# Fitting a helical minibinder to a PadR-like regulator

A glutamate sits among leucines and phenylalanines on one face of the target, a PadR-like family transcriptional regulator from Roseobacteraceae. This case follows a 76-residue minibinder as mutations are tried against that face. All structures and binding outcomes here come from computation, and none has been measured.

Target sequence: MRISGRPLEILLFLSNFPQESFAGYSLSKSLGISSGTLYPLLVKLEEAGLLDSQWEDGDPQELGRPRRRYYKVNGQGIAALNEKMRSIHPQFEPVVTGDPVINSVLGAK

Starting binder: MTLEELLKILKEIAKEIAKTVKDEEEASDKLIVYLYYLLREYRKQNPEVSDGEFKEIAGVMVKAARKAIEELKKAR

Structure prediction before any mutation:
Amino acid sequence: MRISGRPLEILLFLSNFPQESFAGYSLSKSLGISSGTLYPLLVKLEEAGLLDSQWEDGDPQELGRPRRRYYKVNGQGIAALNEKMRSIHPQFEPVVTGDPVINSVLGAK
Amino acid sequence: MTLEELLKILKEIAKEIAKTVKDEEEASDKLIVYLYYLLREYRKQNPEVSDGEFKEIAGVMVKAARKAIEELKKAR
């Protein structure tokens, strides 16, 4: 699977919360990605082995509602993200950029 | 560092990327990667910010990054 565009946004967001599982609706809200766009991408990312997902425990009859599906980035997803990041950004470190605006924000202290 | 300052810097980074990267997908991906490095640094400088507040900030910044790329494409 190609890690670019929306898939990249999803992985980067999840990587900031690597121990947390997210319901699809929470990801849709946080990322501003419609459900019709988001869910097929989550399926593709899971099929690529970059996310884990699980249904809530219990039968819908017992819950009184549909079960929710939760998603969490896994070690392969983080590794793929890190490889993509290395391929894109050789000079983001504040100490090495030399752009005074970037340096001032990223902790020139 | 405030969210307003973070948004200003994102726009400056987008301008620099637009000068040096012709491919739209590459430029977009590069801005997204810079955004998450900025967010990680923001979190280091502001450890008192809750996970919930940080999630909202991250969502706002992702949406701003998309808008910034779109605006720069129209301005060329």

The glutamate is the target's Glu9, on a helix that also carries Leu8, Leu12 and Phe13. The binder meets this helix mainly with its own second and third helices. Each round starts from the best design so far and is judged against it.

## Round 1: G59A

Binder Gly59, in helix 3, only grazes target Ser30. With alanine there, predicted binding is essentially unchanged, and the mutation is left behind. The added methyl rests against Ser30, probably too small a contact to matter.

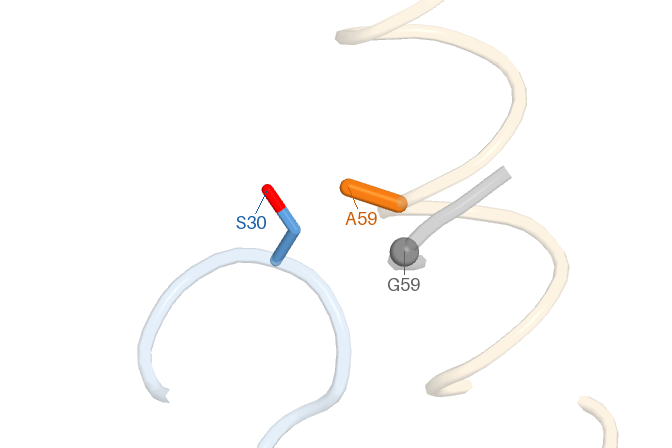
G59A beside target Ser30, with the old side chain gray, the new one orange and target residues blue, as in all the close-ups. The close-ups each come from a single predicted structure, whose polar contacts are dashed; a bond that most other predictions lack is treated as absent in the text.

## Round 2: R43V and R66N

Binder Arg43, in helix 2, hydrogen-bonds to the backbone of target Asn16. Binder Arg66, in helix 3, lies near target Arg6, forms a salt bridge with Glu9 and hydrogen-bonds to the Leu31 backbone.

The variant is far less likely to bind, by the model, and is discarded. It has no reliable pose. Shortening both arginines may remove too many polar links at once, but their separate effects are unknown.

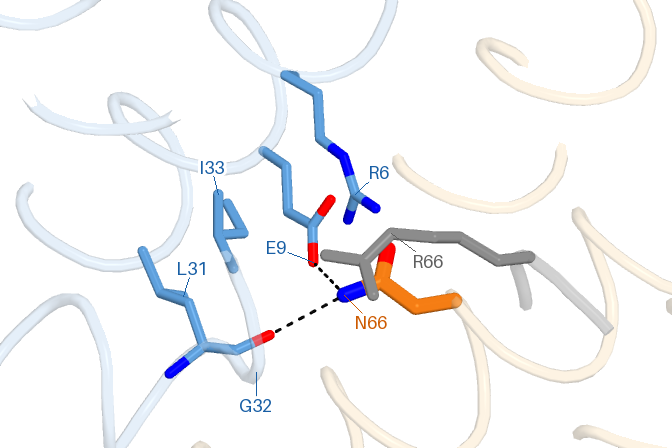
R66N with target Arg6, Glu9, Leu31 and Gly32.

## Round 3: R43K

This time binder Arg43, with its bond to the target's Asn16 backbone, changes alone. The predicted effect is neutral, so arginine stays. Lysine finds no lasting partner and the pose shifts, which suggests that this hydrogen bond is dispensable.

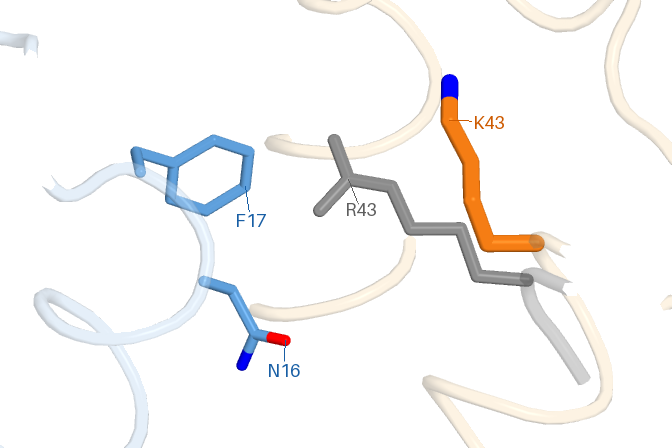
R43K near target Asn16 and Phe17.

## Round 4: I32L and K55F

Binder Ile32, in helix 2, lies against target Leu8, Glu9 and Leu12. Binder Lys55, in helix 3, runs along target Phe17 and Phe22 and pairs with Glu20.

Expected binding is about the same, and neither mutation is adopted. Leucine keeps the isoleucine's partners, while the new ring meets target Phe13, Phe17, Phe22 and Ser30. Aromatic packing may simply compensate for the lost salt bridge.

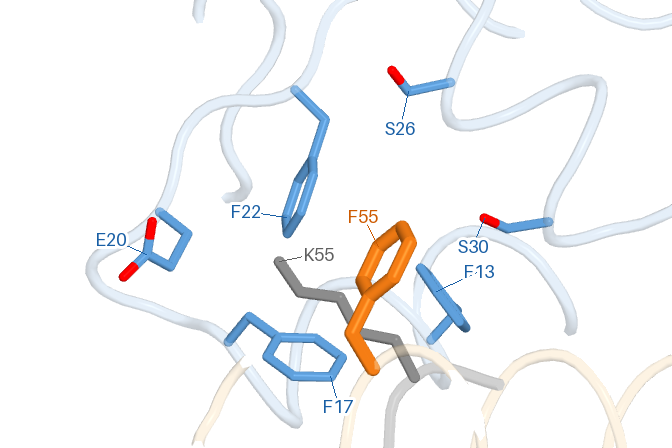
K55F among target Phe13, Phe17, Glu20 and Phe22.

## Round 5: M1W, F54L, K55R and G59T

Binder Met1 has no regular contact, and Phe54 leans on target Asn16 and Phe17. Binder Lys55 engages target Phe17, Phe22 and Glu20, while Gly59 skims Ser30.

This variant is expected to be a weaker binder and is dropped. Its pose shifts. Binder Arg55 preserves the lysine's contacts, but Leu54 loses target Asn16, and Trp1 and Thr59 make only glancing contact. Reduced packing at position 54 is one possible cause.

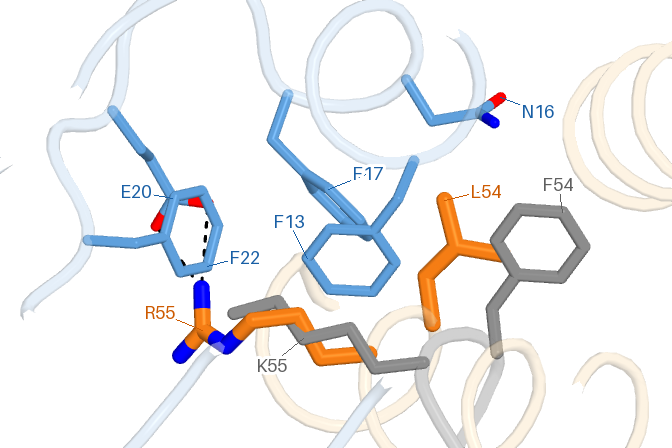
K55R and F54L with target Asn16, Phe17, Glu20 and Phe22.

## Round 6: D29L, I32R, L38M and R66Q

Binder Asp29, in helix 2, hydrogen-bonds to target Ser4 and the Gly5 backbone and forms a salt bridge with Lys84. Binder Ile32 covers target Leu8, Glu9 and Leu12, Leu38 touches Leu106, and Arg66 pairs with Glu9.

The predicted effect is strongly negative, and the set is rejected. The binder takes a different pose, in which the new side chains have little or no contact. Removing a polar anchor while putting a charge against leucines plausibly undoes the original fit.

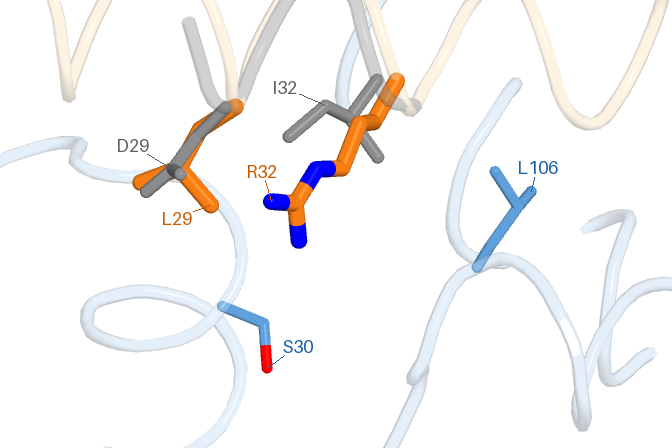
D29L and I32R with target Ser30 and Leu106, the old binder laid onto the new pose.

## Round 7: E25D, D29R, Y37I and R40S

All of these lie in binder helix 2. Glu25 bonds to target Arg2 and Ser4, and Asp29 to target Ser4, Gly5 and Lys84. Binder Tyr37 rests on target Met85 and His89, while binder Arg40 has no stable partner.

The combination is computed to be highly unfavorable and goes no further. No dependable pose emerges. Charge reversal at position 29 is a likely contributor, since it would place an arginine beside target Lys84.

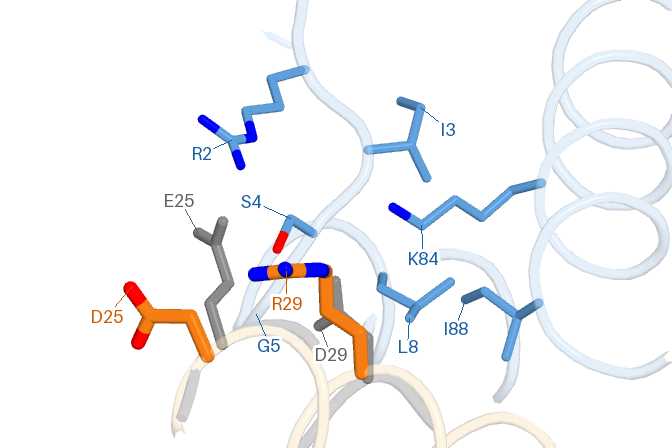
D29R and E25D near target Arg2, Ser4, Gly5 and Lys84, the variant laid onto the earlier design's pose.

## Round 8: V62I

Binder Val62, in helix 3, touches target Leu31. The isoleucine variant is expected to be a much stronger binder and becomes the best design so far.

Ile62 keeps Leu31 and also reaches target Glu9, Leu12 and Phe13. Nearby, binder Arg66 gains a hydrogen bond to the target's Gly32 backbone. One extra carbon appears to fill a largely hydrophobic hollow that valine leaves partly empty.

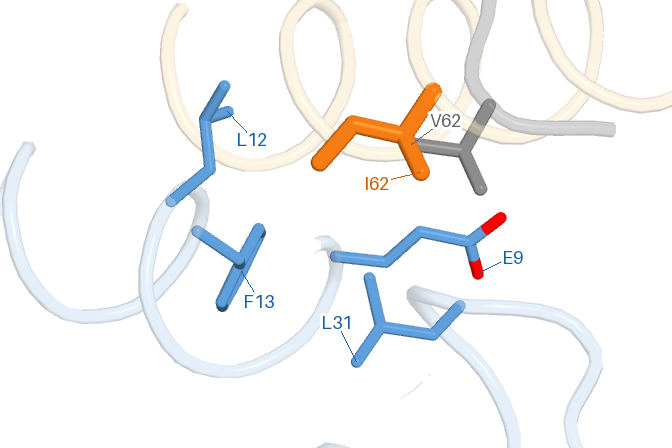
V62I among target Glu9, Leu12, Phe13 and Leu31.

## Round 9: K44R and D51Q

Binder Lys44, in helix 2, has no consistent contact, and Asp51, in helix 3, just brushes target Phe17. The predicted effect is positive, and both mutations are carried forward.

Binder Arg44 still has no partner, whereas Gln51 lies against target Phe17 and hydrogen-bonds to Glu20. A neutral amide should suit that acidic neighbor better than aspartate does, although D51Q is not tested alone.

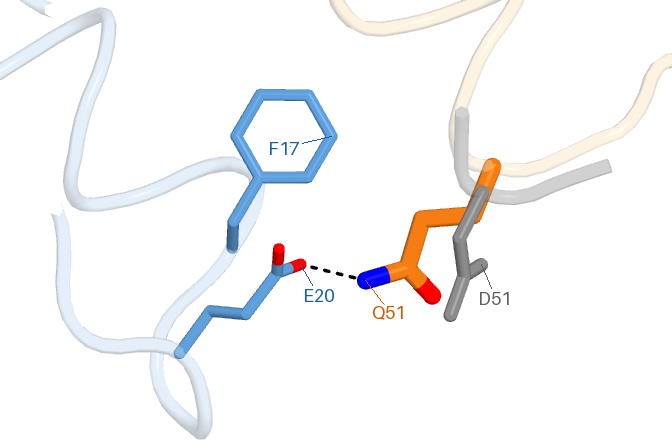
D51Q with target Phe17 and Glu20.

## Round 10: I9T, V33F, E41F and R66K

Binder Ile9, in helix 1, touches target Ile102. In binder helix 2, Val33 meets target Met85 and Ile88, and Glu41 meets Val105. Binder Arg66 links target Glu9 with the Leu31 and Gly32 backbone.

By the model, this variant is much less likely to bind, so it is abandoned. The pose shifts, with binder Phe33 extending to target His89 and Phe92, Phe41 reaching Val96 and Thr9 reaching Leu106. Binder Lys66 loses the arginine's bonds but remains near target Arg6. Uncompensated repulsion or the added bulk could be responsible.

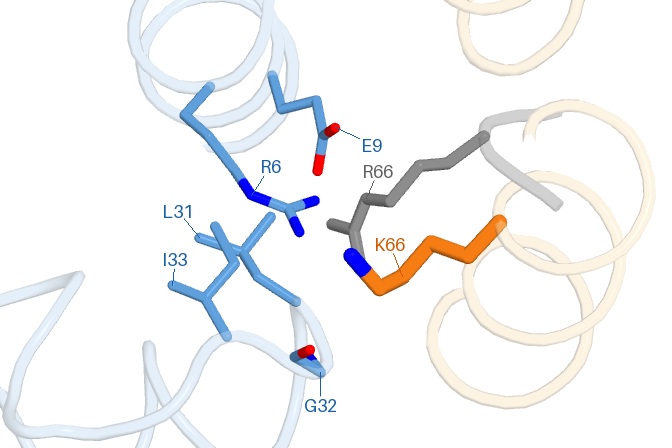
R66K with target Arg6, Glu9, Leu31 and Gly32.

## Round 11: I32L, Y36Q, Y37E and A58V

Binder Ile32 sits against target Leu8, Glu9 and Leu12, and Tyr36 against target Leu12 and Met85. Binder Tyr37 now only skims target Val105, while Ala58 touches target Phe13.

The change is computed to be favorable, and the whole set enters the best design so far. In a shifted pose, binder Gln36 contacts target Leu12, Phe92 and Val95 and hydrogen-bonds to Asn16. Binder Glu37 meets target Phe92, Val58 spans Phe13 and Phe17, and Leu32 keeps its predecessor's partners. Slimmer residues on helix 2 and fuller packing on helix 3 may work together.

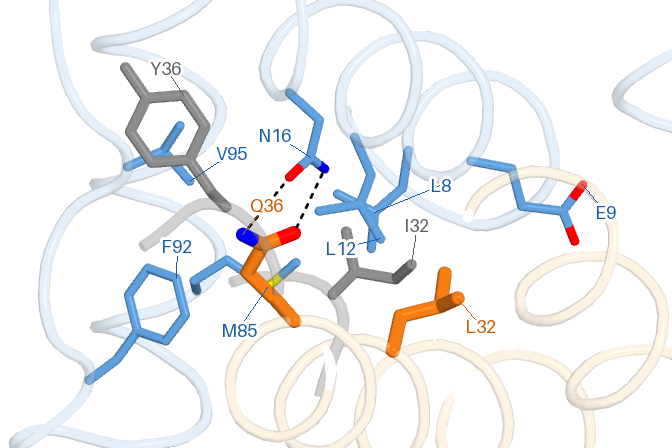
I32L and Y36Q with target Leu8, Leu12, Asn16, Phe92 and Val95.

## Round 12: D29V, V33M, E37W and R66Q

Binder Asp29 bonds to target Ser4, Gly5 and Lys84. Binder Val33 now touches target Met85, Ile88, His89 and Phe92, Glu37 touches Phe92, and Arg66 holds Glu9 and the Leu31 and Gly32 backbone.

A weaker binder is expected, and the variant is not kept. Binder Val29 retains only target Leu8, Met33 retains only Phe92, and Trp37 turns to Ile102. Binder Gln66 still hydrogen-bonds to target Glu9 and Leu31, so the losses on helix 2 seem the likelier explanation.

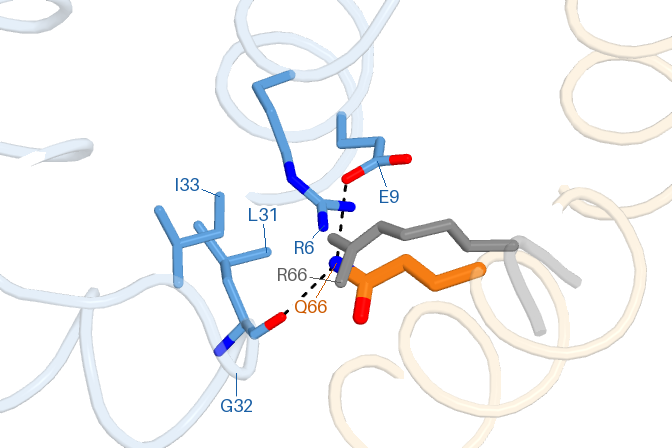
R66Q with target Arg6, Glu9, Leu31 and Gly32, the old binder laid onto the new pose.

## Round 13: R40T and R66Y

Binder Arg40 now hydrogen-bonds to the backbone of target Glu93, and Arg66 has its salt bridge and backbone bonds around target Glu9. The predicted effect is negligible, and both arginines remain.

Binder Thr40 loses contact, while Tyr66 lies against target Arg6. The salt bridge therefore seems replaceable here, perhaps because a ring can pack beside Arg6 without repelling it.

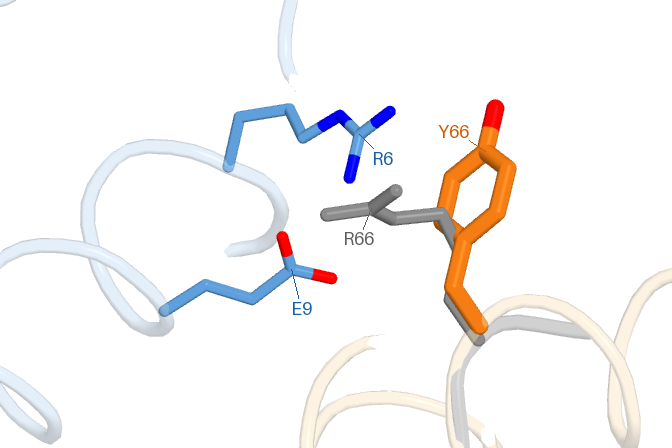
R66Y with target Arg6 and Glu9, the old binder laid onto the new pose.

## Round 14: L39F and R44Q

Binder Leu39, in helix 2, grazes target Asn16, and binder Arg44 has no steady partner. The model finds this variant about as likely to bind, and it is passed over. Binder Phe39 only brushes target Leu12 and Asn16, and Gln44 stays free, so both positions appear peripheral.

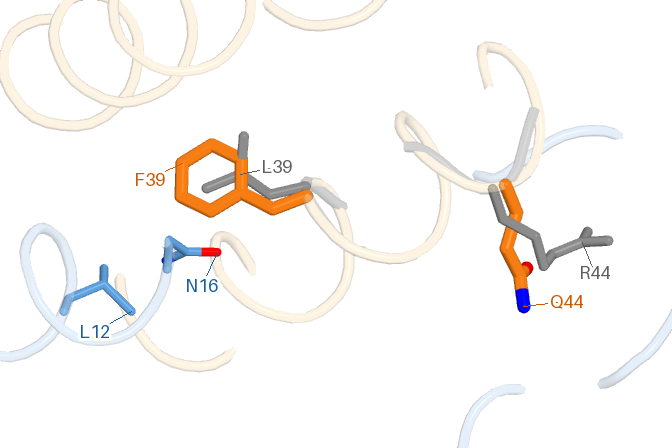
L39F and R44Q with target Leu12 and Asn16, the old binder laid onto the new pose.

## Round 15: V33A, Q36R, E37A and R44K

Binder Val33 contacts the target from Met85 to Phe92, and Gln36 lies between target Leu12, Asn16, Phe92 and Val95. Binder Glu37 touches target Phe92, while Arg44 is unpaired.

The set is computed to be neutral and is not retained. Binder Ala33 keeps only target Ile88, Ala37 keeps Phe92, and Lys44 remains free. Binder Arg36 lies along target Leu12, Leu81 and Met85 and hydrogen-bonds to Asn82, possibly offsetting the packing lost at position 33.

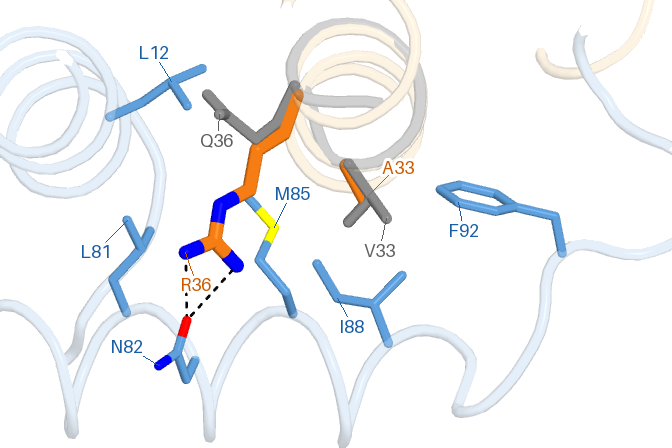
Q36R and V33A with target Leu12, Asn82, Met85 and Ile88, the old binder laid onto the new pose.

## Round 16: E37W and I62W

Binder Glu37 rests on target Phe92, and Ile62 occupies the hollow formed by target Glu9, Leu12, Phe13 and Leu31. The predicted effect is strongly negative, so both mutations are dropped.

Binder Trp62 keeps those neighbors and adds a hydrogen bond to target Glu9, while Trp37 meets Met85 and His89. However, the pose shifts, and binder Glu25 and Asp29 lose their hydrogen bonds to target Ser4. Either large ring, or both, may lever the binder out of position.

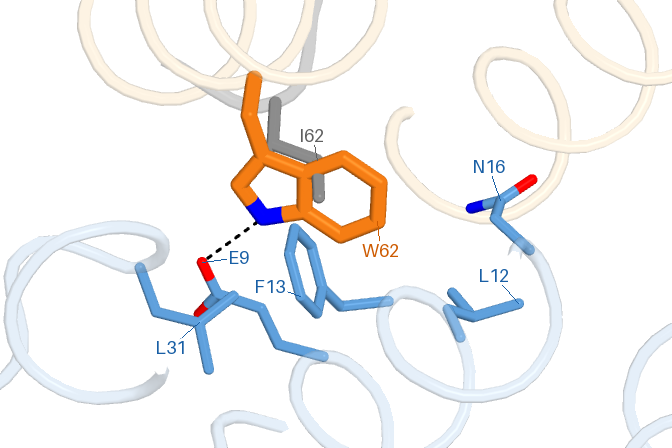
I62W among target Glu9, Leu12, Phe13 and Leu31, the old binder laid onto the new pose.

## Round 17: D29E and K55I

Binder Asp29 bonds to target Ser4, Gly5 and Lys84, and Lys55 pairs with target Glu20 beside Phe17 and Phe22. Predicted binding hardly moves, and the best design so far stands.

Binder Glu29 gives up the hydrogen bonds but keeps the salt bridge to target Lys84, suggesting that charge matters more than exact length. Binder Ile55 trades target Glu20 for Phe13, much as phenylalanine does in round 4.

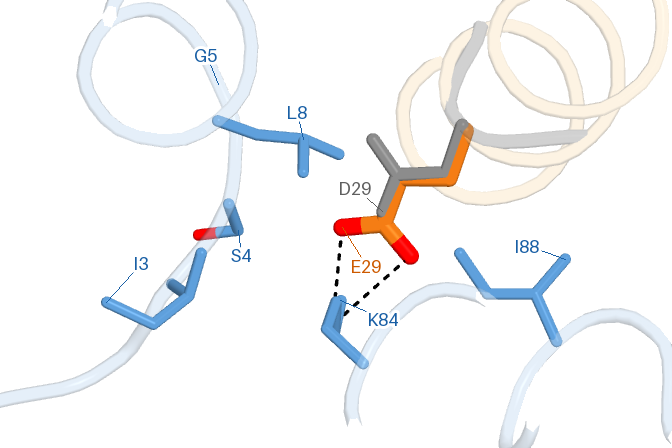
D29E with target Ser4, Gly5, Leu8 and Lys84, the old binder laid onto the new pose.

## Round 18: R40Y

Binder Arg40 lies against target Glu93 and bonds to its backbone. Tyrosine is expected to bind about equally well and is not adopted. It makes no lasting contact, so, as round 13 hints, the link to Glu93 probably adds little.

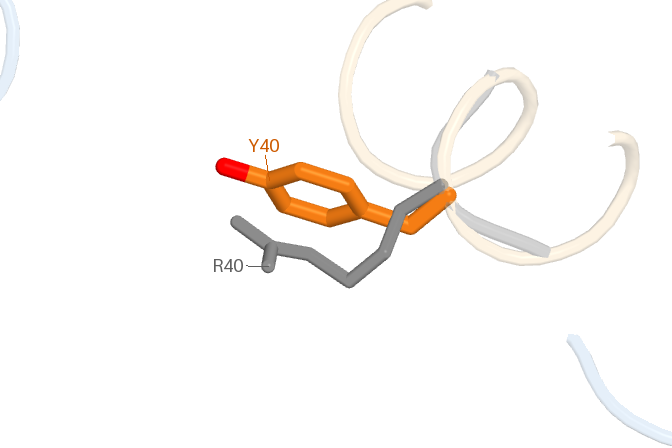
R40Y, with the old binder laid onto the new pose and no target residue close enough to draw.

## Round 19: L35V and R44Y

Binder Leu35, in helix 2, lightly touches target Leu12, and binder Arg44 has no regular contact. The computed effect is neutral, and neither mutation is kept. Binder Val35 still skims target Leu12 and Tyr44 finds no partner, consistent with both lying outside the core of the interface.

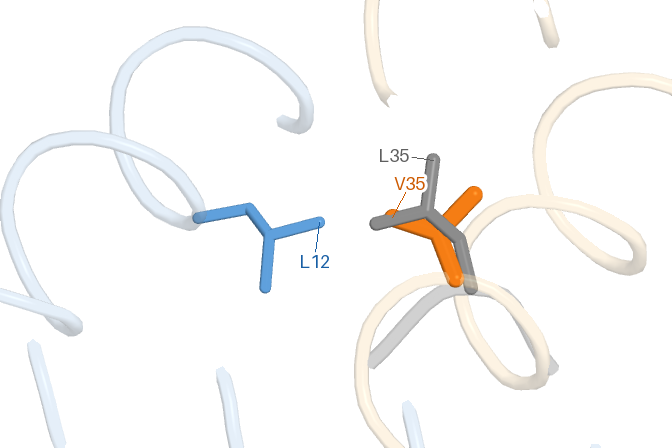
L35V beside target Leu12.

## The resulting design

The overall best is the design from round 11, carrying I32L, Y36Q, Y37E, K44R, D51Q, A58V and V62I. It is expected to be a much stronger binder than the starting design, and its interface is modelled with confidence.

Final binder: MTLEELLKILKEIAKEIAKTVKDEEEASDKLLVYLQELLREYRRQNPEVSQGEFKEIVGVMIKAARKAIEELKKAR

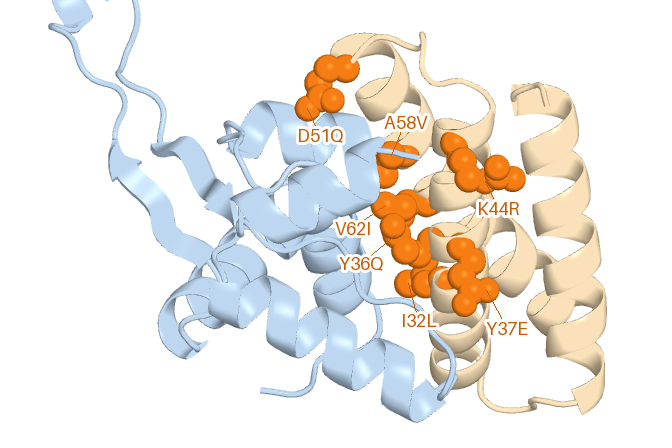
The final complex, with the target pale blue, the binder pale orange and side chains that differ from the start as orange spheres.

## What this target wants from a binder

The predictions favor medium-sized aliphatic side chains along the target helix bearing Leu8, Leu12 and Phe13. The clearest case is isoleucine at binder position 62, the only mutation to give a predicted gain on its own. Leucine or isoleucine suits position 32, and valine at 58 belongs to a favorable combination.

Around this core, they favor an acid at binder position 29 facing target Lys84, and the best design keeps binder Glu25 against target Arg2 and Ser4. Glutamines at binder positions 36 and 51 offer hydrogen bonds to target Asn16 and Glu20, though neither is tested alone. Position 55 accepts lysine or a hydrophobic residue against the target's phenylalanines, position 66 accepts arginine or tyrosine, and position 33 seems to suit a small side chain. Positions 35, 39, 40 and 44 appear tolerant.

The predictions argue against removing or reversing the charge at binder position 29, placing arginine at 32, or adding bulk such as phenylalanine at 33 and tryptophan at 37 or 62. These cautions all come from combined mutations, so each is an inference.